Biochemist: The target is a DUF3006 domain-containing protein from Bacillaceae, possibly just one domain of it. Where is the site?

Structural biologist: It spans a short helix, the loop after it, a strand and nearby loops. All structures and outcomes here are computed predictions, with no experimental confirmation.

Biochemist: The target sequence is: MSSDGKYTVDQFEGDYAVLLFRPDESIVVNVKKQELPPTVKEGDILHVSFNSQNAVTSAVILEDETKSARKTAEDLIKKLRNK

The starting binder, a nanobody numbered sequentially along its chain, is: QVQLQESGGGLVQAGGSLRLSCAASERIISEHPMGWFRQGPGKEREFAAAIGVTGSWTYYADSVKGRFTISRDNDKNTVYLQMNSLKPDDTAVYYCAAYDLSSSDWGTGPSSFAYWGQGTQVTVSS

Predicted complex (target, then binder):
């Protein structure tokens, strides 16, 4: 049973989005793109809820957390390049 | 051929409300995310709102966010667009559309949609 909570969109594989559970990124959930809002991109952070059959019942892009995560990744890349 | 059929358009004063309905075949409504587009005078058709098959997600264009609400009743094979706080700029032909499940262009552009209604006119007077 897939846990409700925060996921990062890792990549798209065909008709599916590969989601990583943020509390434990070893947990991977594949959902069809159409189960997510149409503007979802790699790196977006979502709050996703599931029913007992693992169907998505709610999917919301967490805009502020997505922006913060992108900023952090961008800053790290700059630090690595300067060394 | 299966069609999407809009209804509920009409003339309304600014600040008013209208609810549009879209009747769809059982096959379309049960399997496809649905959307609403609009085309104002002299303008290109633009995305307004969309809703997932089960209603798990909704998405709105910035120009209508907070004023329009998309909903669906799969038992009645109907999608709705509740339009509140209408402005003259909302004057347009409104189109119901169903997402193309096989499209690689998953988004809000017209190319993401496979089936279209004939449209219903909404006119908002000042």
């Amino acid at each position: 049973m897939s846990s409700d909570g925060k996921y990062t969109v890792d990549q798209f594989e065909g008709d599916y989005a590969v989601l990583l559970f943020r509390p434990d990124e070893s947990i991977v959930v594949n959902v069809k793109k159409q189960e997510l809002p149409p503007t979802v991109k790699e790196g977006d952070i979502l709050h996703v809820s599931f029913n007992s059959q693992n169907a998505v019942t709610s999917a919301v892009i967490l805009e502020d957390e997505t922006k913060s995560a992108r900023k952090t990744a961008e800053d790290l890349i700059k630090k690595l390049r300067n060394k | 051929q299966v069609q999407l059929q809009e209804s509920g358009g009409g003339l309304v004063q600014a600040g008013g409300s209208l609810r549009l309905s879209c009747a769809a075949s059982e096959r379309i409504i049960s399997e496809h995310p649905m959307g609403w587009f609009r085309q104002g005078p002299g303008k290109e058709r633009e995305f307004a709102a969309a809703i997932g098959v089960t209603g798990s997600w909704t998405y709105y264009a910035d120009s209508v966010k907070g004023r329009f609400t998309i909903s669906r009743d799969n038992d009645k094979n109907t999608v709705y667009l509740q339009m509140n706080s209408l402005k003259p700029d909302d004057t347009a032909v409104y189109y119901c559309a169903a997402y193309d499940l096989s499209s690689s262009d998953w988004g809000t552009g017209p190319s993401s949609f496979a089936y279209w209604g004939q449209g219903t006119q909404v006119t908002v007077s000042s």

The first trial swaps a CDR3 tryptophan, W106F. What happens?

Structural biologist: It is predicted to weaken binding sharply. The binder's Trp106 lies against the target's Lys33, Gln34 and Pro38, whereas phenylalanine leaves no reliable pose. Perhaps the smaller ring cannot cover that surface.

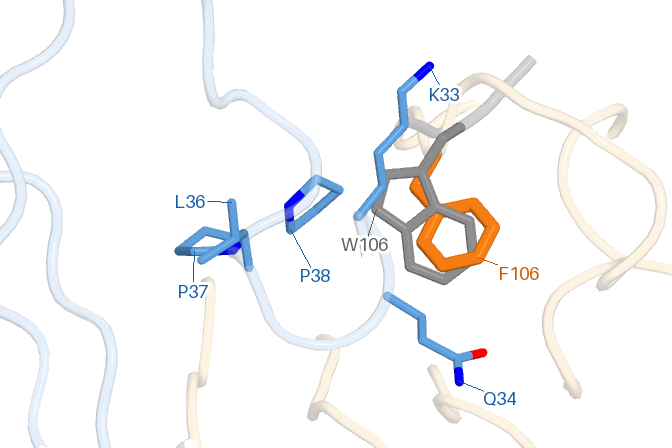
W106F beside target Lys33, Gln34 and Pro38, with the old side chain gray, the new one orange and target residues blue. In every panel, a dashed line is a polar contact in that particular model; the text goes by what most predictions agree on, which may be fewer bonds.

Biochemist: What about S56L, in CDR2?

Structural biologist: Predicted binding is far weaker. The binder's Ser56 rests on target Val56 and Thr57 and forms a backbone-to-backbone hydrogen bond with target Ala59. With leucine the model cannot settle on a complex, suggesting little room beside that strand.

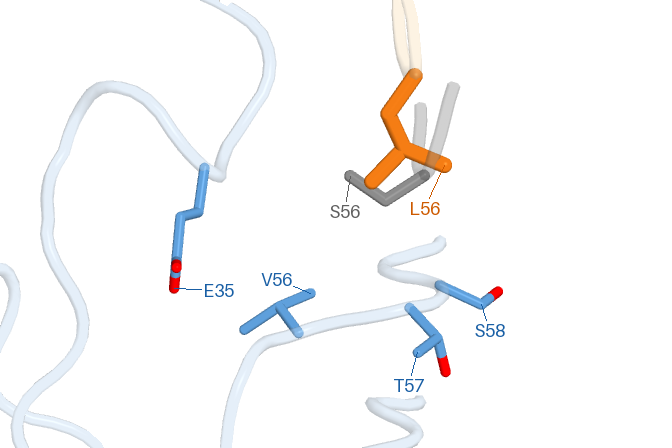
S56L with target Glu35, Val56, Thr57 and Ser58.

Biochemist: And S112T, in CDR3?

Structural biologist: Predicted binding is essentially unchanged. Neither serine nor threonine keeps steady contact with the target here, so the starting design stays.

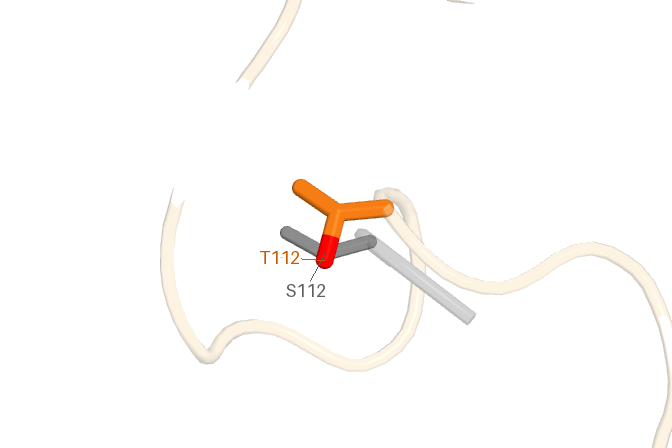
S112T, with no target residue close enough to draw.

Biochemist: How does W106E fare?

Structural biologist: The swap is predicted to weaken binding greatly. Glutamate might seem a partner for target Lys33, but it gives up the broad ring that also covers Gln34 and Pro38, and no dependable pose emerges.

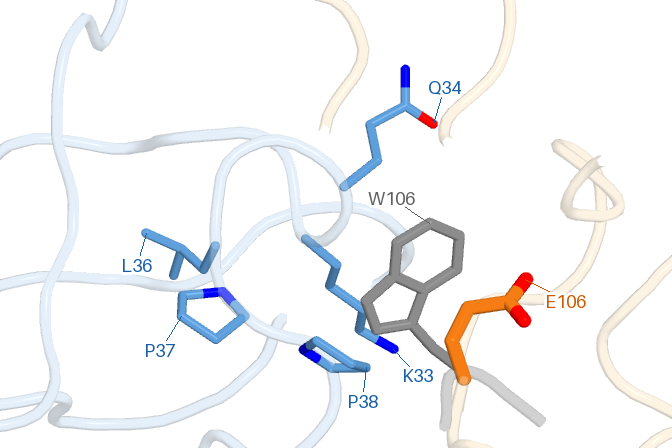
W106E laid onto the earlier design's pose, near target Lys33, Gln34 and Pro38.

Biochemist: Suppose Y59R in CDR2 comes with Y99F in CDR3?

Structural biologist: Together they are predicted to weaken binding severely. The binder's Tyr59 sits against target Pro38 and Thr39, and its Tyr99 grazes Pro38. The variant has no trustworthy pose. A long, charged arginine may suit that proline poorly, but this trial cannot separate the swaps.

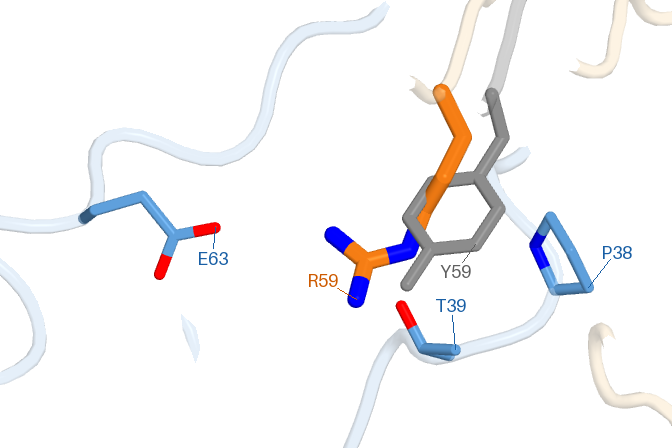
Y59R near target Pro38, Thr39 and Glu63.

Biochemist: What do S56A and W57I do together?

Structural biologist: Predicted binding drops steeply. The binder's Trp57, in CDR2, stretches along target Glu35 through Pro38 and hydrogen-bonds to the backbone of Gln34 and Leu36. Isoleucine has neither its flat surface nor its ring NH. That could explain the uncertain pose, though Ser56 changes too.

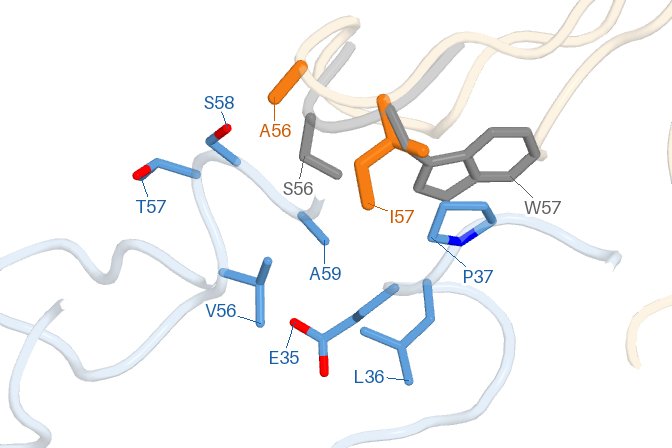
W57I and S56A laid onto the earlier design's pose, near target Glu35 to Pro37 and Val56 to Ala59.

Biochemist: And Y59T by itself?

Structural biologist: This is predicted to strengthen binding. Threonine keeps tyrosine's contact with target Pro38 and gives up Thr39. A compact side chain may fit more easily against the loop, although the contacts alone don't explain the gain. The best design so far now carries Thr59.

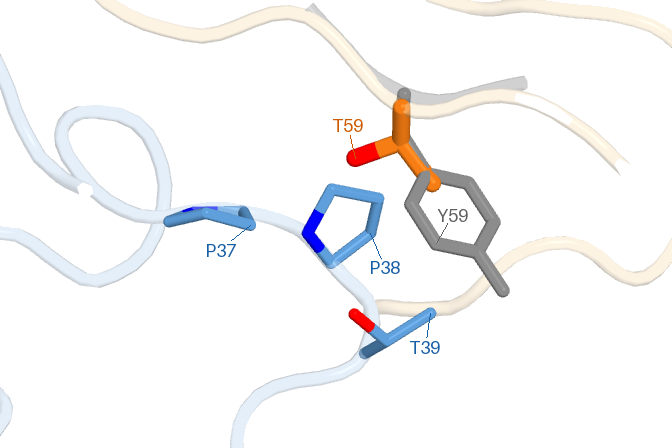
Y59T beside target Pro37, Pro38 and Thr39.

Biochemist: On that design, what does S56T do?

Structural biologist: It is predicted to weaken binding. Threonine retains the backbone bond to target Ala59 and the contact with Thr57, but loses Val56. Its branch close to the backbone may be awkward in a tight space.

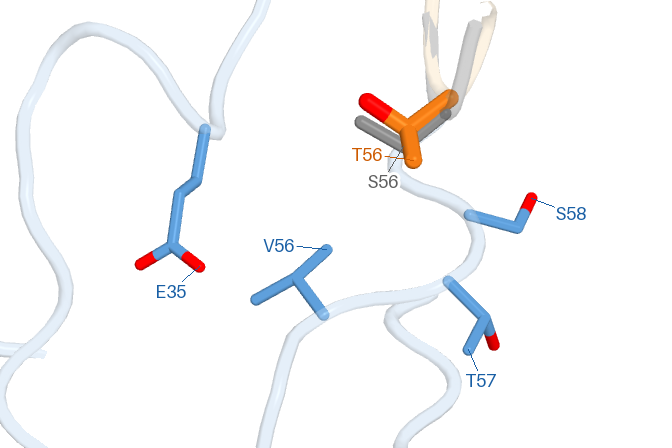
S56T with target Glu35, Val56, Thr57 and Ser58.

Biochemist: How about L101Y with T108I, both in CDR3?

Structural biologist: The pair is predicted to weaken binding greatly. Tyr101 settles against target Gln34, which leucine only brushes, and Ile108 adds Thr39 to threonine's contact with Pro38. Meanwhile the binder's Trp106 trades its Gln34 contact and a hydrogen bond to the Lys33 backbone for Pro37 and the Val40 backbone. Displacing that tryptophan may cost more than the added packing returns, whichever swap causes it.

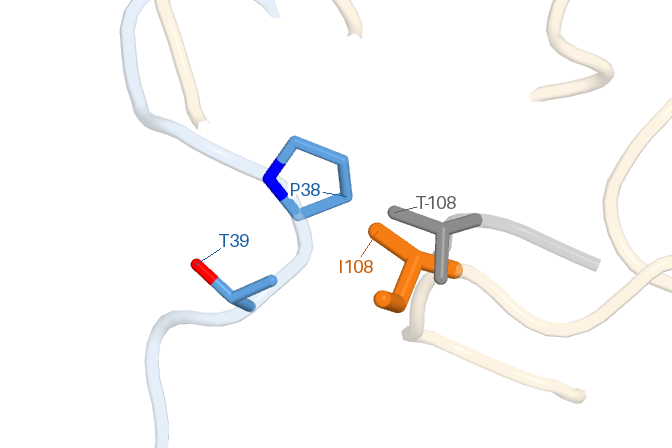
T108I beside target Pro38 and Thr39.

Biochemist: What comes of W57M with T59L?

Structural biologist: Much weaker predicted binding, with no credible pose. Methionine cannot reproduce tryptophan's ring packing or hydrogen bonding along target Gln34 to Pro38, and leucine puts more bulk where threonine meets Pro38. Either could be responsible.

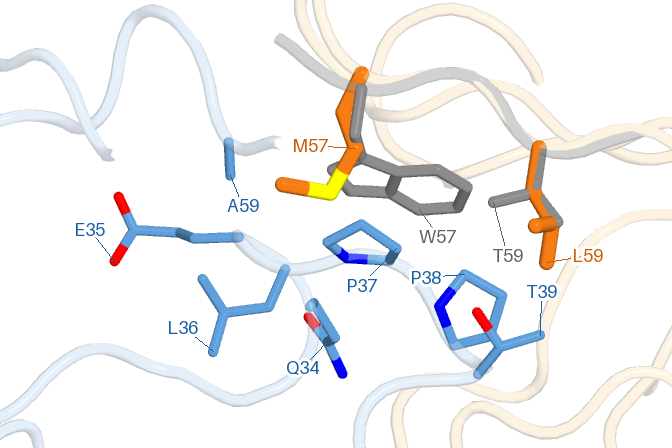
W57M and T59L laid onto the earlier design's pose, near target Gln34 to Thr39 and Ala59.

Biochemist: What if S56G removes that side chain altogether?

Structural biologist: Predicted binding stays about the same. Glycine loses the packing on target Val56 and Thr57 but keeps the backbone bond to Ala59, so serine's hydroxyl seems dispensable. The swap is not carried forward.

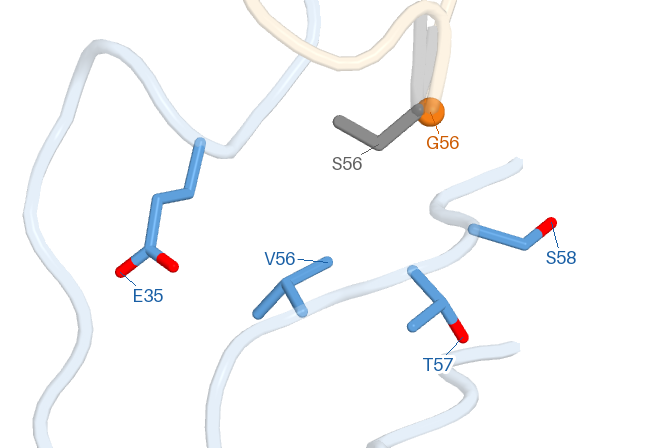
S56G with target Glu35, Val56, Thr57 and Ser58.

Biochemist: And S56A alone?

Structural biologist: Alanine is predicted to strengthen binding, and it joins Thr59 in the best design so far. It preserves serine's contacts with target Val56, Thr57 and Ala59. A methyl group plausibly fills the space without burying a polar hydroxyl. This also points to W57I as the problem in the earlier pair, though that design still had Tyr59.

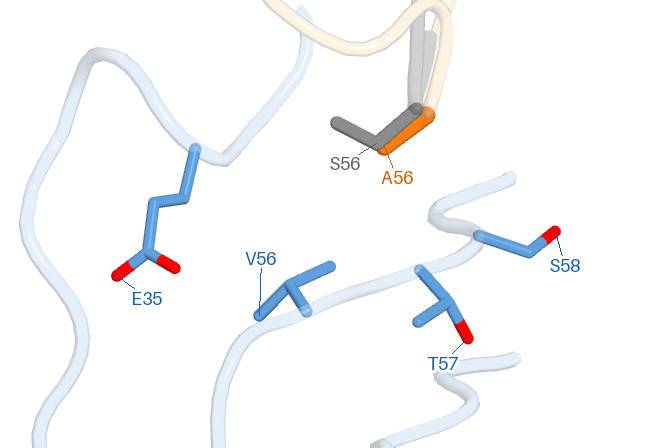
S56A with target Glu35, Val56, Thr57 and Ser58.

Biochemist: What does W106D do to this design?

Structural biologist: It is predicted to weaken binding drastically, and the pose becomes unreliable. The binder's Trp106 hydrogen-bonds to the backbone of target Lys33 while covering Lys33, Gln34 and Pro38. Short, charged aspartate offers neither a side-chain donor nor comparable surface.

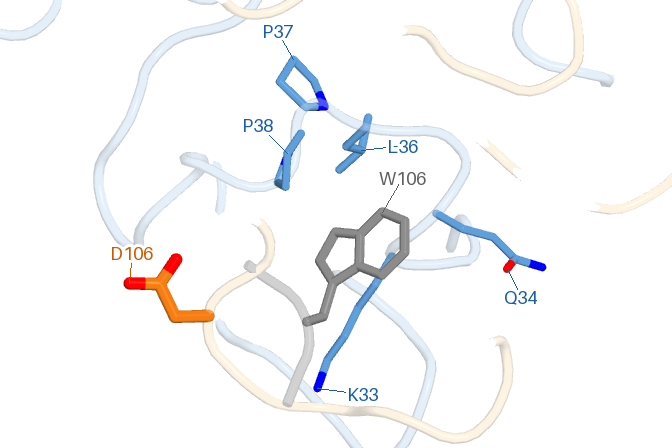
W106D laid onto the earlier design's pose, near target Lys33, Gln34 and Pro38.

Biochemist: And A56I together with W106R?

Structural biologist: Again predicted binding is far weaker, without a convincing pose. Isoleucine may crowd target Val56 and Thr57, where alanine fits, and arginine replaces the ring lying on Lys33, Gln34 and Pro38. Other swaps at these positions make both suspect.

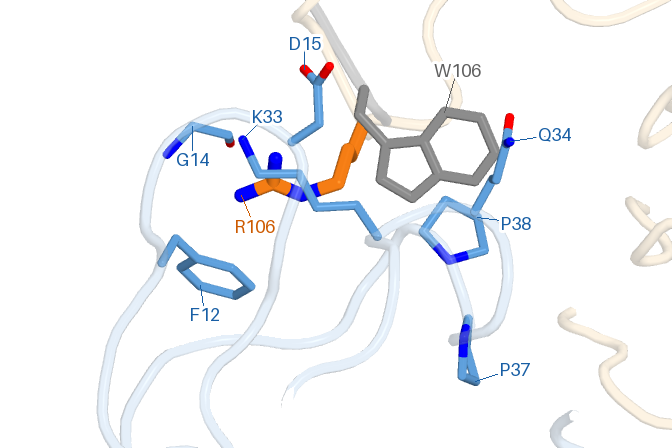
W106R laid onto the earlier design's pose, near target Asp15, Lys33, Gln34 and Pro38.

Biochemist: What about T54S in CDR2 with G107Y in CDR3?

Structural biologist: They are predicted to weaken binding by a wide margin. Before and after, binder position 54 only skims target Val56, and 107 skims Pro38. The binder's Asp105 gains a salt bridge to target Lys33, but Trp106 loses its hydrogen bond and its packing on Lys33 and Pro38. Replacing the flexible glycine next door may reshape the loop, though that swap is not isolated.

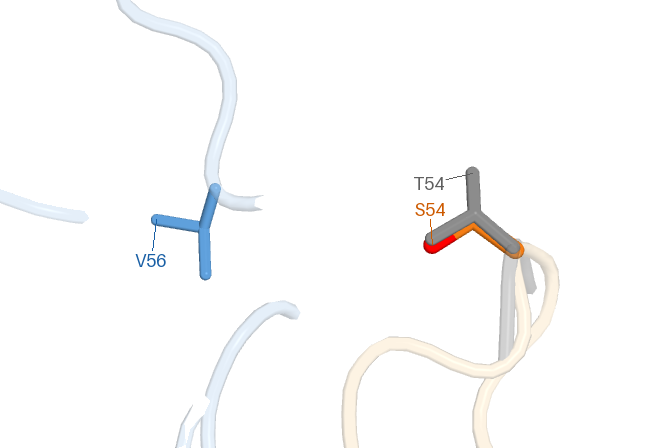
T54S beside target Val56.

Biochemist: How does A56Y turn out?

Structural biologist: A large loss in predicted binding follows. Tyrosine adds packing on target Glu35 and Ser58 and a hydrogen bond to the Glu35 backbone, but forfeits the backbone bond to Ala59. The binder's Trp57 also loses its Glu35 contact and its bond to Leu36. New contacts from CDR1 and CDR3 apparently cannot make up for a disturbed CDR2.

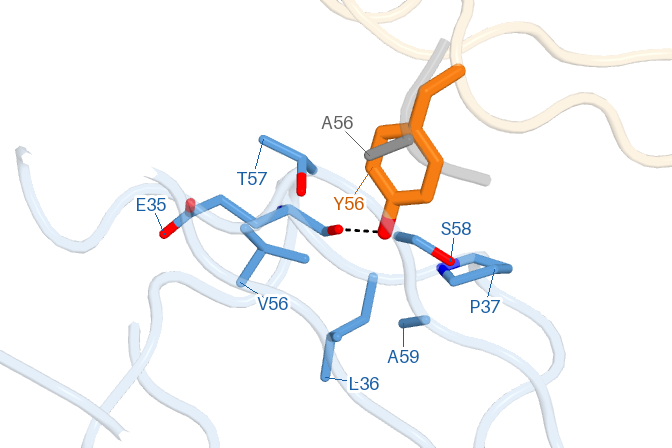
A56Y among target Glu35 to Pro37 and Val56 to Ala59.

Biochemist: And Y99E?

Structural biologist: It is predicted to weaken binding heavily. In the best design so far, Tyr99 rests on target Pro38, while glutamate makes no lasting contact. Aromatic rings pack well against proline, and a carboxylate is probably a poor substitute.

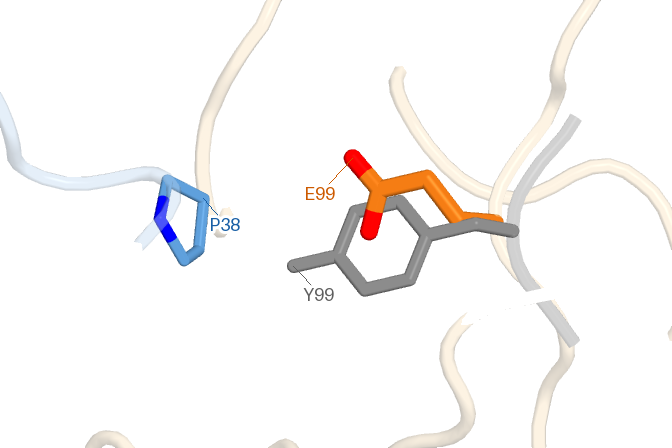
Y99E near target Pro38.

Biochemist: What happens with T54L and Y99F?

Structural biologist: These are predicted to strengthen binding, and both enter the best design so far. Phe99 keeps a ring on target Pro38. Leu54 lightly touches target Asn51, Ala55, Val56 and Thr57, where threonine only brushes Val56. The binder's Pro33 gains contact with target Gln34, while Trp57 loses Glu35. Extra nonpolar surface may help, but neither swap can take the credit alone. Phe99's presence here also makes Y59R the likelier culprit earlier.

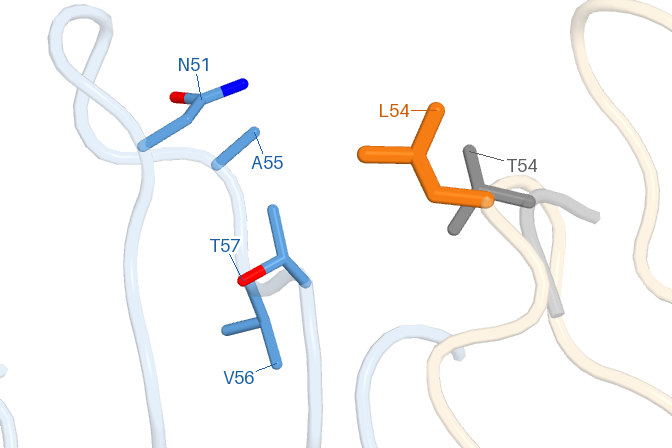
T54L near target Asn51, Ala55, Val56 and Thr57.

Biochemist: And L54T with A56S, restoring the starting residues there?

Structural biologist: That is predicted to weaken binding. Thr54 reaches only target Val56, and Ser56 lacks the Ser58 contact that alanine makes in this design, although Trp57 regains Glu35. This fits the earlier preference for alanine but leaves leucine's own contribution unresolved.

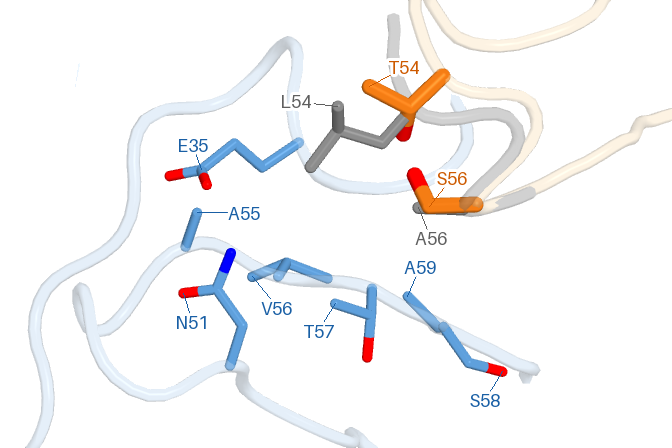
A56S and L54T near target Glu35, Asn51 and Ala55 to Ala59.

Biochemist: Which design is best overall?

Structural biologist: The one carrying T54L, S56A, Y59T and Y99F. Its interface is modelled with confidence, and its predicted binding is far stronger than at the start. Its sequence is: QVQLQESGGGLVQAGGSLRLSCAASERIISEHPMGWFRQGPGKEREFAAAIGVLGAWTTYADSVKGRFTISRDNDKNTVYLQMNSLKPDDTAVYYCAAFDLSSSDWGTGPSSFAYWGQGTQVTVSS

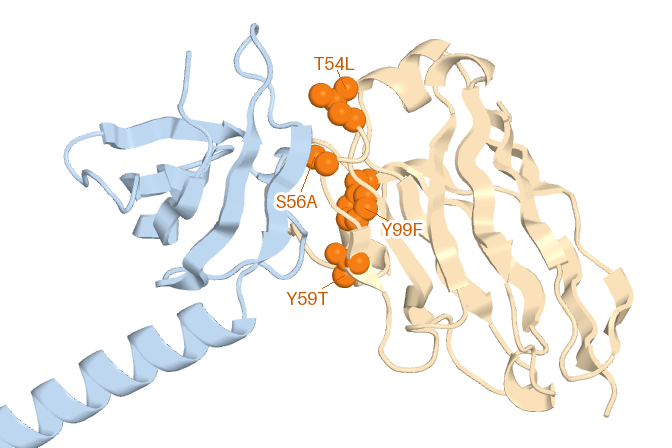
The final complex, with the target pale blue, the binder pale orange and side chains that differ from the start as orange spheres.

Biochemist: So what does this target want from a binder?

Structural biologist: The predictions favor tryptophans at binder positions 57 and 106, packing along target Lys33 to Pro38 and hydrogen-bonding to its backbone. The case is firmer for Trp106, since Trp57 is never swapped alone. Around target Pro38, they favor compact threonine at binder position 59 and an aromatic ring at 99, with Thr108 alongside. The binder's Pro33 on target Gln34 and Ser103 hydrogen-bonded to target Asp15 round out the interface, though neither is varied.

Beside the target's strand, binder position 56 does best with alanine, small enough to preserve the backbone bond to Ala59, and leucine at 54 may help. The predictions argue against bulky or branched side chains at 56, acidic ones at 99 or 106, and added contacts that come at the price of dislodging either tryptophan.